The starting design was a nanobody (VHH) modelled against the ribosomal silencing factor RsfS from Thermotogota, with all three of its CDR loops touching the target. Nothing was measured in the laboratory: both the structures and the effects on binding are computed predictions.

Target sequence: MRDVLEELRLLLKLMREKEAIDPVVLDMRKTPLPTDYFVIVTANSQIHMGALRDAIVEFFESNGHPLIYFDKGTNYDWLLIDAGDIVVHVFTQRGREFYDLEGLWETTAVRLD

Starting binder: QVQLQESGGGLVQPGGSLRLSCAASGFTFGNPVYSWVRQAPGEGREWVSDINWRGNIKFYADSVKGRFTIARDNVKNTLYLLMDSLKSDDTAVYYCARLDGYGLISGENRFQHWGQGTQVTVSS

Here is the predicted structure of the unmutated complex.
């Protein structure tokens, strides 16, 4: 059985190694959304966003964790990787401030340290 | 499902003002971001303005900056576009769009709900 908290720890380690900015994990299990965790990070450029997306996709695939969906396009402010029980959001700083998912869910989600 | 109904369009003289409204009913969960988009006859759709869910960050196309103001009332679930100093070039059908949730489609725009539009005509 896969340990989701250990997978999150390894994912966060990867993202820090790839210089992702201000990673946050939210426990979404009390929300009405059909997922357990959000991982939210900032990239410093659109090129960095794409690099982070590619690394995250490779992480899940190499660990035998099937993806439901991921953005392949050229969304300059927000890329999403949906692994089912984990959804990863990669933003520019502008996108992170504009969409403000942390604020939107602050009353029902729980930030993990 | 979310339903969007625009209103407040009409015929106005150049230099005039209109207030457009977009009433939302029903809902989905997620990140409710609103946008105004317009389409002139024979033209593609042109983005006009965005507003985030708090209503504190707003963006405008250069063609309308300083003349248009986007606003939202989260209690009434209503989006507004205050249009001042209208020009003939502002003649178009104006649509509101709403994104709920984090979206599952690729691309640069995840707005998933569109209204039917309201006609604005600026003519002397």
């Amino acid at each position: 059985m896969r340990d989701v908290l250990e997978e999150l720890r390894l994912l966060l380690k990867l993202m820090r190694e790839k210089e992702a900015i201000d990673p946050v994990v939210l426990d979404m299990r009390k929300t009405p959304l059909p997922t357990d965790y959000f991982v939210i990070v900032t990239a410093n450029s659109q090129i960095h966003m794409g690099a982070l997306r590619d690394a995250i996709v490779e992480f899940f695939e190499s660990n035998g964790h099937p993806l439901i969906y991921f953005d392949k396009g050229t969304n300059y402010d927000w890329l999403l990787i949906d692994a089912g029980d984990i959804v990863v959001h990669v933003f520019t700083q502008r996108g992170r401030e504009f969409y403000d998912l942390e604020g939107l869910w602050e009353t029902t989600a729980v930030r993990l340290d | 499902q979310v339903q969007l109904q625009e209103s407040g369009g009409g015929l106005v003289q150049p230099g005039g003002s209109l207030r457009l409204s977009c009433a939302a009913s029903g809902f989905t969960f997620g990140n409710p971001v609103y946008s105004w988009v317009r389409q002139a006859p024979g033209e593609g759709r042109e983005w006009v303005s965005d507003i985030n869910w708090r209503g504190n960050i707003k963006f405008y196309a250069d063609s309308v900056k300083g003349r248009f103001t986007i606003a939202r009332d989260n209690v009434k679930n209503t989006l507004y576009l205050l249009m001042d100093s209208l020009k003939s070039d502002d003649t178009a059908v104006y649509y509101c769009a709403r994104l709920d949730g984090y979206g599952l489609i690729s691309g640069e725009n995840r707005f998933q709900h569109w209204g039917q539009g309201t006609q604005v005509t600026v003519s002397s």

Numbering runs sequentially along each chain and follows no antibody scheme. The binder's V33 in CDR1 and its D50, N52, I57 and F59 in CDR2 gathered around F98, a helical residue of the target, while binder W53 and R54 engaged target D100. Binder F29 lay against target P32 and L33. In CDR3, Y102 rested on target L33, F38 and W78, and R110 formed a salt bridge with target D71. This design was the current lead at the outset, and every replacement below is in the binder.

The first variant combined G30M, W53R and L104W. G30 had grazed target L104 and W105, and the binder's own L104 had grazed target D82. W53 had contacted target D100, G103 and L104 and hydrogen-bonded to the backbone of Y99 and D100. Predicted affinity was essentially unchanged, so the lead stayed. M30 and R53 both met target L104, W104 reached target L33, T35 and V87, and binder N52 lost its hydrogen bond. Gains and losses may have cancelled.

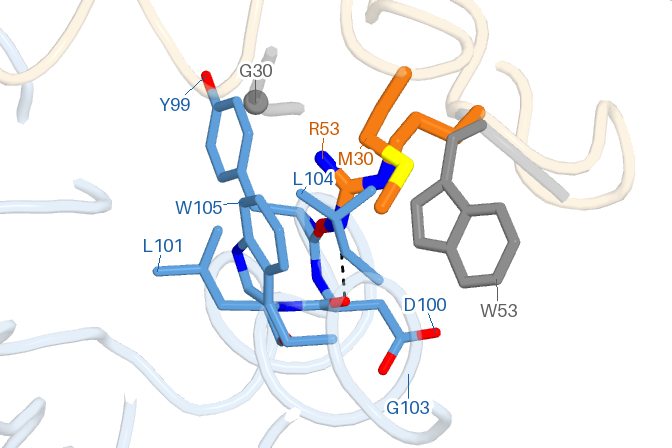
W53R and G30M near target Y99, D100, L104 and W105, with old side chains in gray, new ones in orange and target residues in blue. Each close-up shows one of several predicted models, with close polar atoms joined by dashes; only those that persist from model to model count as bonds in the text.

N31K changed a CDR1 residue that only brushed target L104. The modelled interface neither improved nor deteriorated, and the replacement was not kept. Lysine made the same marginal contact, suggesting that its charge had little to act on.

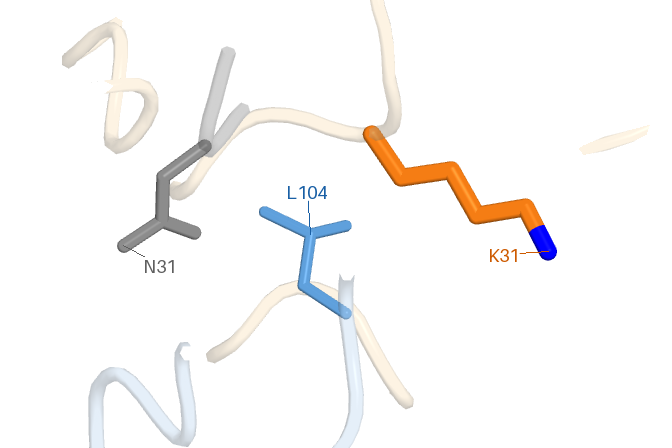
N31K beside target L104, with the old binder laid onto the new pose.

I57T put a smaller, polar residue where isoleucine had rested on target E97 and F98. Predicted affinity decreased. The variant could not be placed reliably, but a plausible cost was the loss of nonpolar cover for the target's phenylalanine ring.

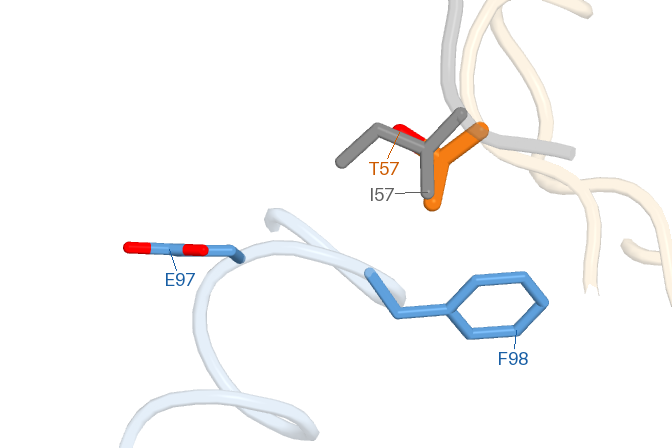
I57T beside target E97 and F98.

N52Y replaced an asparagine that both leaned on target F98 and hydrogen-bonded to its backbone. This was predicted to destabilize the complex greatly. No dependable pose emerged; tyrosine may have been too bulky for a spot so near the target's backbone.

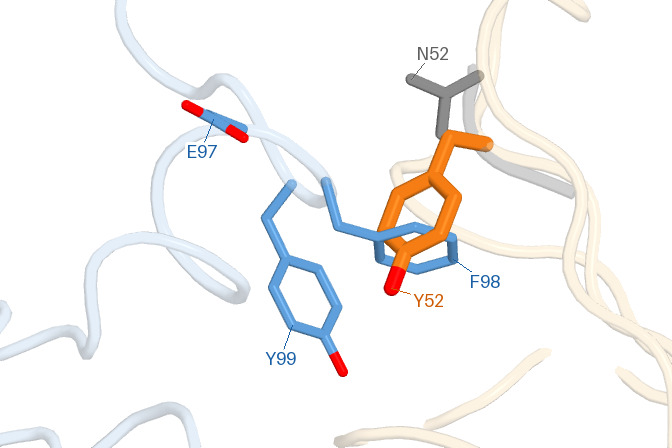
N52Y near target E97, F98 and Y99, with the variant laid onto the earlier design's pose.

In CDR3, L99N changed a leucine that had lightly touched target W78 and Y99. The modelled interface improved, and this variant became the current lead. N99 held no steady contact, but the binder shifted: its Y102 gained packing and a backbone hydrogen bond with target W105, and its G103 gained a backbone hydrogen bond to target H89. The salt bridge from binder R110 to target D71 disappeared. The benefit was probably indirect, arising from how the loop sat.

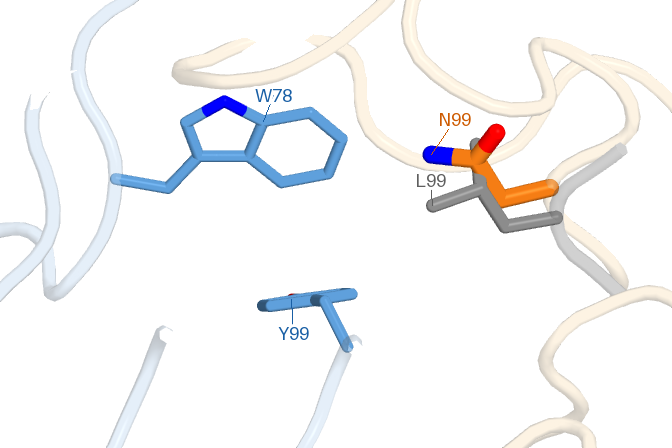
L99N near target W78 and Y99.

R54H, I57Y and G107Q came together. R54 had paired with target D100, I57 had covered target E97 and F98, and G107 had skimmed target D71, Y76 and W78. Predicted affinity decreased sharply. With no trustworthy pose, the loss of a charge pair could not be separated from possible crowding at the other two positions.

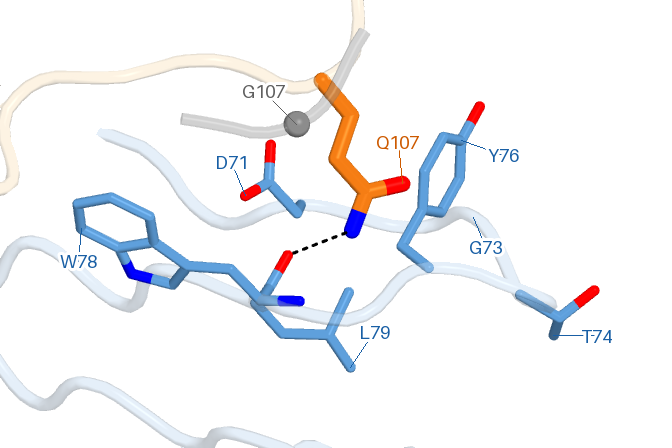
G107Q near target D71, Y76 and W78.

Another variant joined W53S, G101L and Y102S. W53 still had its packing and hydrogen bonds around target D100, G101 had no steady partner, and Y102 lay on target L104 and W105. The combination was predicted to stabilize the complex and became the current lead, carrying L99N with it. S53 made no lasting contact and S102 only grazed target L33, but binder L101 nestled among target W78, Y99, L101 and L104. Binder L104 also reached target F38, and G107 bonded backbone to backbone with target W78. These gains plausibly outweighed the losses, which included the binder's N52 hydrogen bond and R54 salt bridge, although no single replacement could be credited.

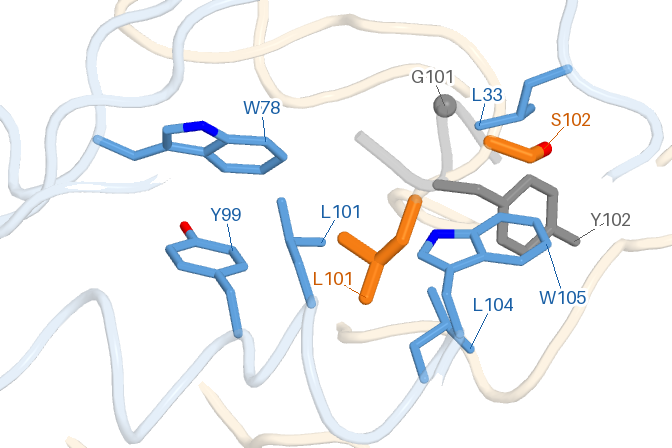
Y102S and G101L among target L33, W78, Y99, L101, L104 and W105.

R110F replaced an arginine that by now only brushed target Y76 and Y99. The modelled interface deteriorated badly. Phenylalanine settled against target W78 and Y99, but three binder neighbours lost contacts: G107 with target W78, E108 with target Y76, and N109 with target Y69. The ring seemed to gain its place by dislodging the adjoining loop.

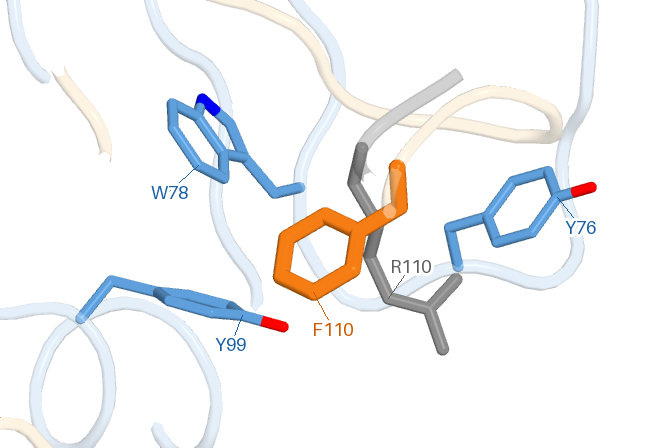
R110F near target Y76, W78 and Y99.

I51V, G107V and E108Y altered, respectively, a residue at the fringe of target F98, the glycine bonded to target W78, and the glutamate lying on target Y76. A large decrease in predicted affinity followed. Each kept its partner, but V107 offered packing in place of the backbone bond, and binder N109 lost its hydrogen bond to target Y69. The return of the binder's R54 salt bridge apparently could not offset the disturbance in CDR3.

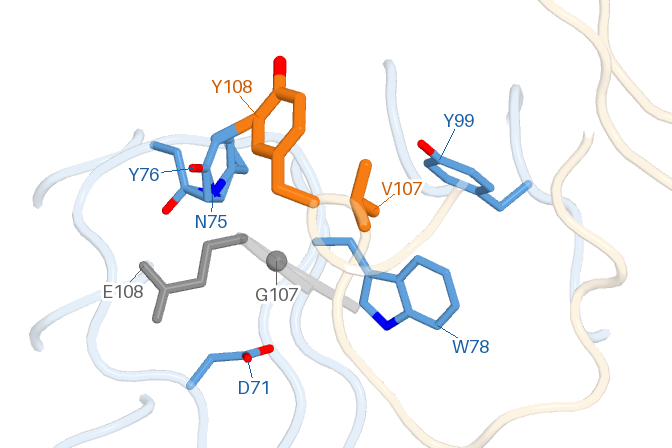
G107V and E108Y near target D71, Y76 and W78.

G30Y and V33I were combined with the reversion N99L. G30 had grazed target L104, V33 had sat against target F98 and Y99, and N99 had grazed target W78. Together they were predicted to destabilize the complex strongly. Y30 met target L104 and I33 kept valine's partners, but the pose moved, separating binder L101, L104 and S106 from target Y99, F38 and W78, respectively. Position 99 was a reasonable suspect, having moved the pose before, though it was not isolated here.

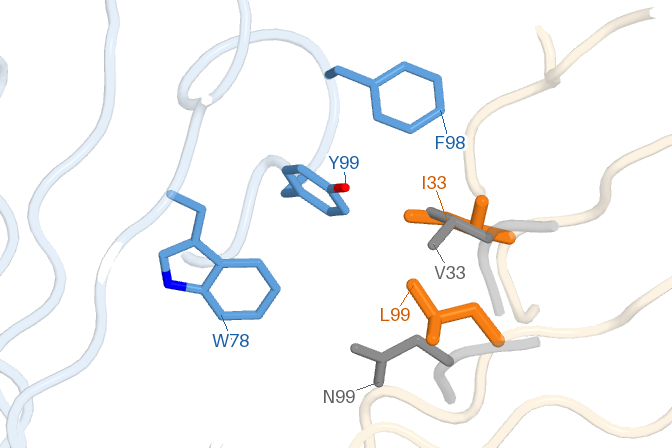
V33I and N99L near target W78, F98 and Y99.

Next came F59Y, L101I and S102Y. F59 had lain against target R94 and F98, binder L101 had filled the patch around target W78 and Y99, and S102 had skimmed target L33. The modelled interface deteriorated markedly. Y59 kept its partners and Y102 regained the backbone bond to target W105, but I101 retained only target Y99. CDR3 also lost its L104 contact with target F38 and its S106 and G107 contacts with target W78. Isoleucine branches closer to the backbone than leucine and may have fitted poorly, or the restored tyrosine may have redirected the loop.

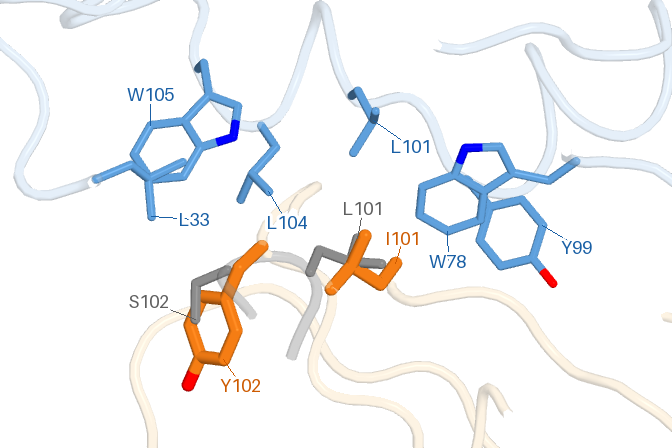
L101I and S102Y among target L33, W78, Y99 and W105.

I51D introduced a charge at a residue that had scarcely reached target F98. Predicted affinity decreased steeply. Aspartate was just as peripheral, and although the binder regained its N52 hydrogen bond and R54 salt bridge, it lost the hydrogen bonds at G107 and N109. The local contacts did not explain this result. This position usually faces a nanobody's core, where a charge could unsettle the fold.

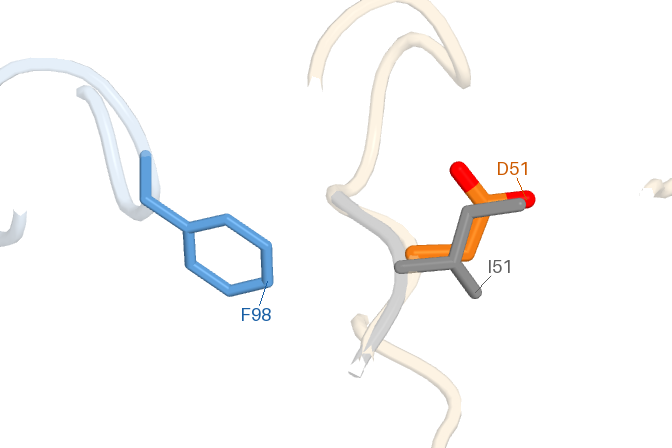
I51D near target F98.

E108V exchanged the glutamate resting on target Y76 for a short, branched residue. The model predicted strong destabilization of the complex. Valine found no steady partner, the pose shifted, and binder L104, S106 and G107 lost contacts with target F38 and W78. Glutamate's longer side chain may have braced the loop against the tyrosine ring.

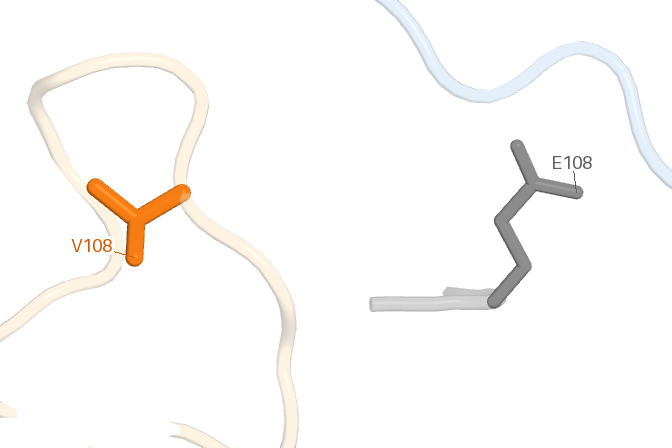
E108V, with the old binder laid onto the new pose and no target residue close enough to draw.

F59Q, S102W and L104A changed the ring on target R94 and F98, the serine near target L33, and the leucine on target F38. The modelled interface deteriorated severely. Q59 hydrogen-bonded to target R94 but left F98, W102 met target P32 and L33, and A104 touched target W78. In the shifted pose, binder S106 and G107 lost their bonds to target D71 and W78. The new contacts probably could not make up for these bonds and two hydrophobic supports.

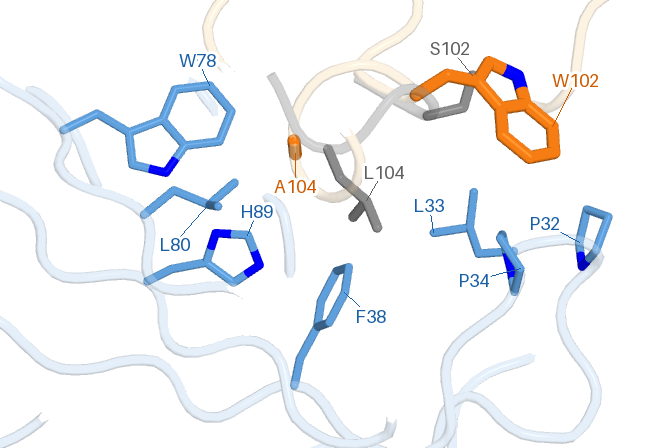
L104A and S102W near target P32, L33, F38 and W78.

I57E, S102N and L104D placed charged or polar residues where the binder had covered target E97 and F98, brushed target L33, and pressed on target F38. Predicted affinity decreased greatly, and the pose was too uncertain to read. Carboxylates are costly to bury against aromatic rings, and E57 might also have been repelled by target E97.

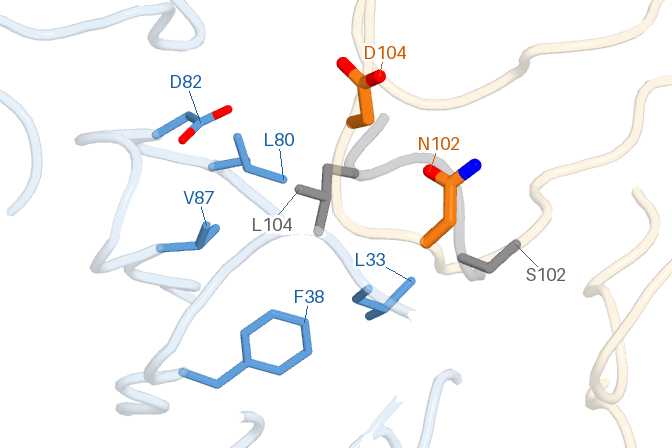
L104D and S102N near target L33, F38, L80 and D82.

G107S added a small side chain to the glycine whose backbone paired with that of target W78. It was predicted to destabilize the complex substantially. Serine hydrogen-bonded to target D71 and the W78 backbone and also rested on W78, while binder N109 lost its bond to target Y69. These contacts hardly accounted for so large an effect. Since every variant that replaced this glycine fared poorly, the loop may need a backbone shape that glycine adopts most easily.

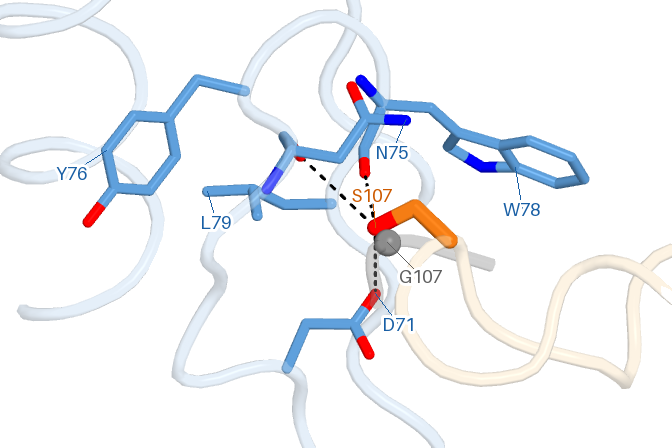
G107S near target D71, Y76 and W78.

The best design overall carried W53S, L99N, G101L and Y102S. Its predicted affinity was far higher than that of the start, and its interface was modelled with moderate confidence.

Final binder: QVQLQESGGGLVQPGGSLRLSCAASGFTFGNPVYSWVRQAPGEGREWVSDINSRGNIKFYADSVKGRFTIARDNVKNTLYLLMDSLKSDDTAVYYCARNDLSGLISGENRFQHWGQGTQVTVSS

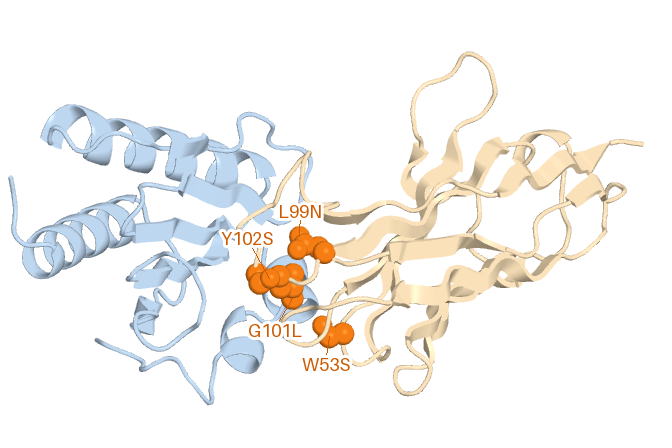
The whole final complex, with the target in pale blue, the binder in pale orange and side chains that differ from the start as orange spheres.

The predictions favored a binder that covers two largely aromatic regions of RsfS. Around target F98, binder V33, D50, N52, I57 and F59 carried the interface, with a compact residue preferred at 52 and a nonpolar one at 57. Around target W78 and F38, the favored arrangement had leucines at binder positions 101 and 104, although these, like F59, were only changed alongside other residues. The rest of CDR3 supplied a precise fit: S106 bonded to target D71 and the L80 backbone, G107 paired with the target W78 backbone, E108 lay on target Y76, and N109 bonded to target Y69. Asparagine was preferred to leucine at binder position 99, despite making little contact.

The predictions argued against bulk at binder position 52, a negative charge at 51, any side chain at 107, valine at 108, phenylalanine at 110 and, less certainly, acidic residues at 57 and 104. Once CDR3 lay along target W78, they favored preserving that fit over adding contacts or recovering the salt bridge to target D100.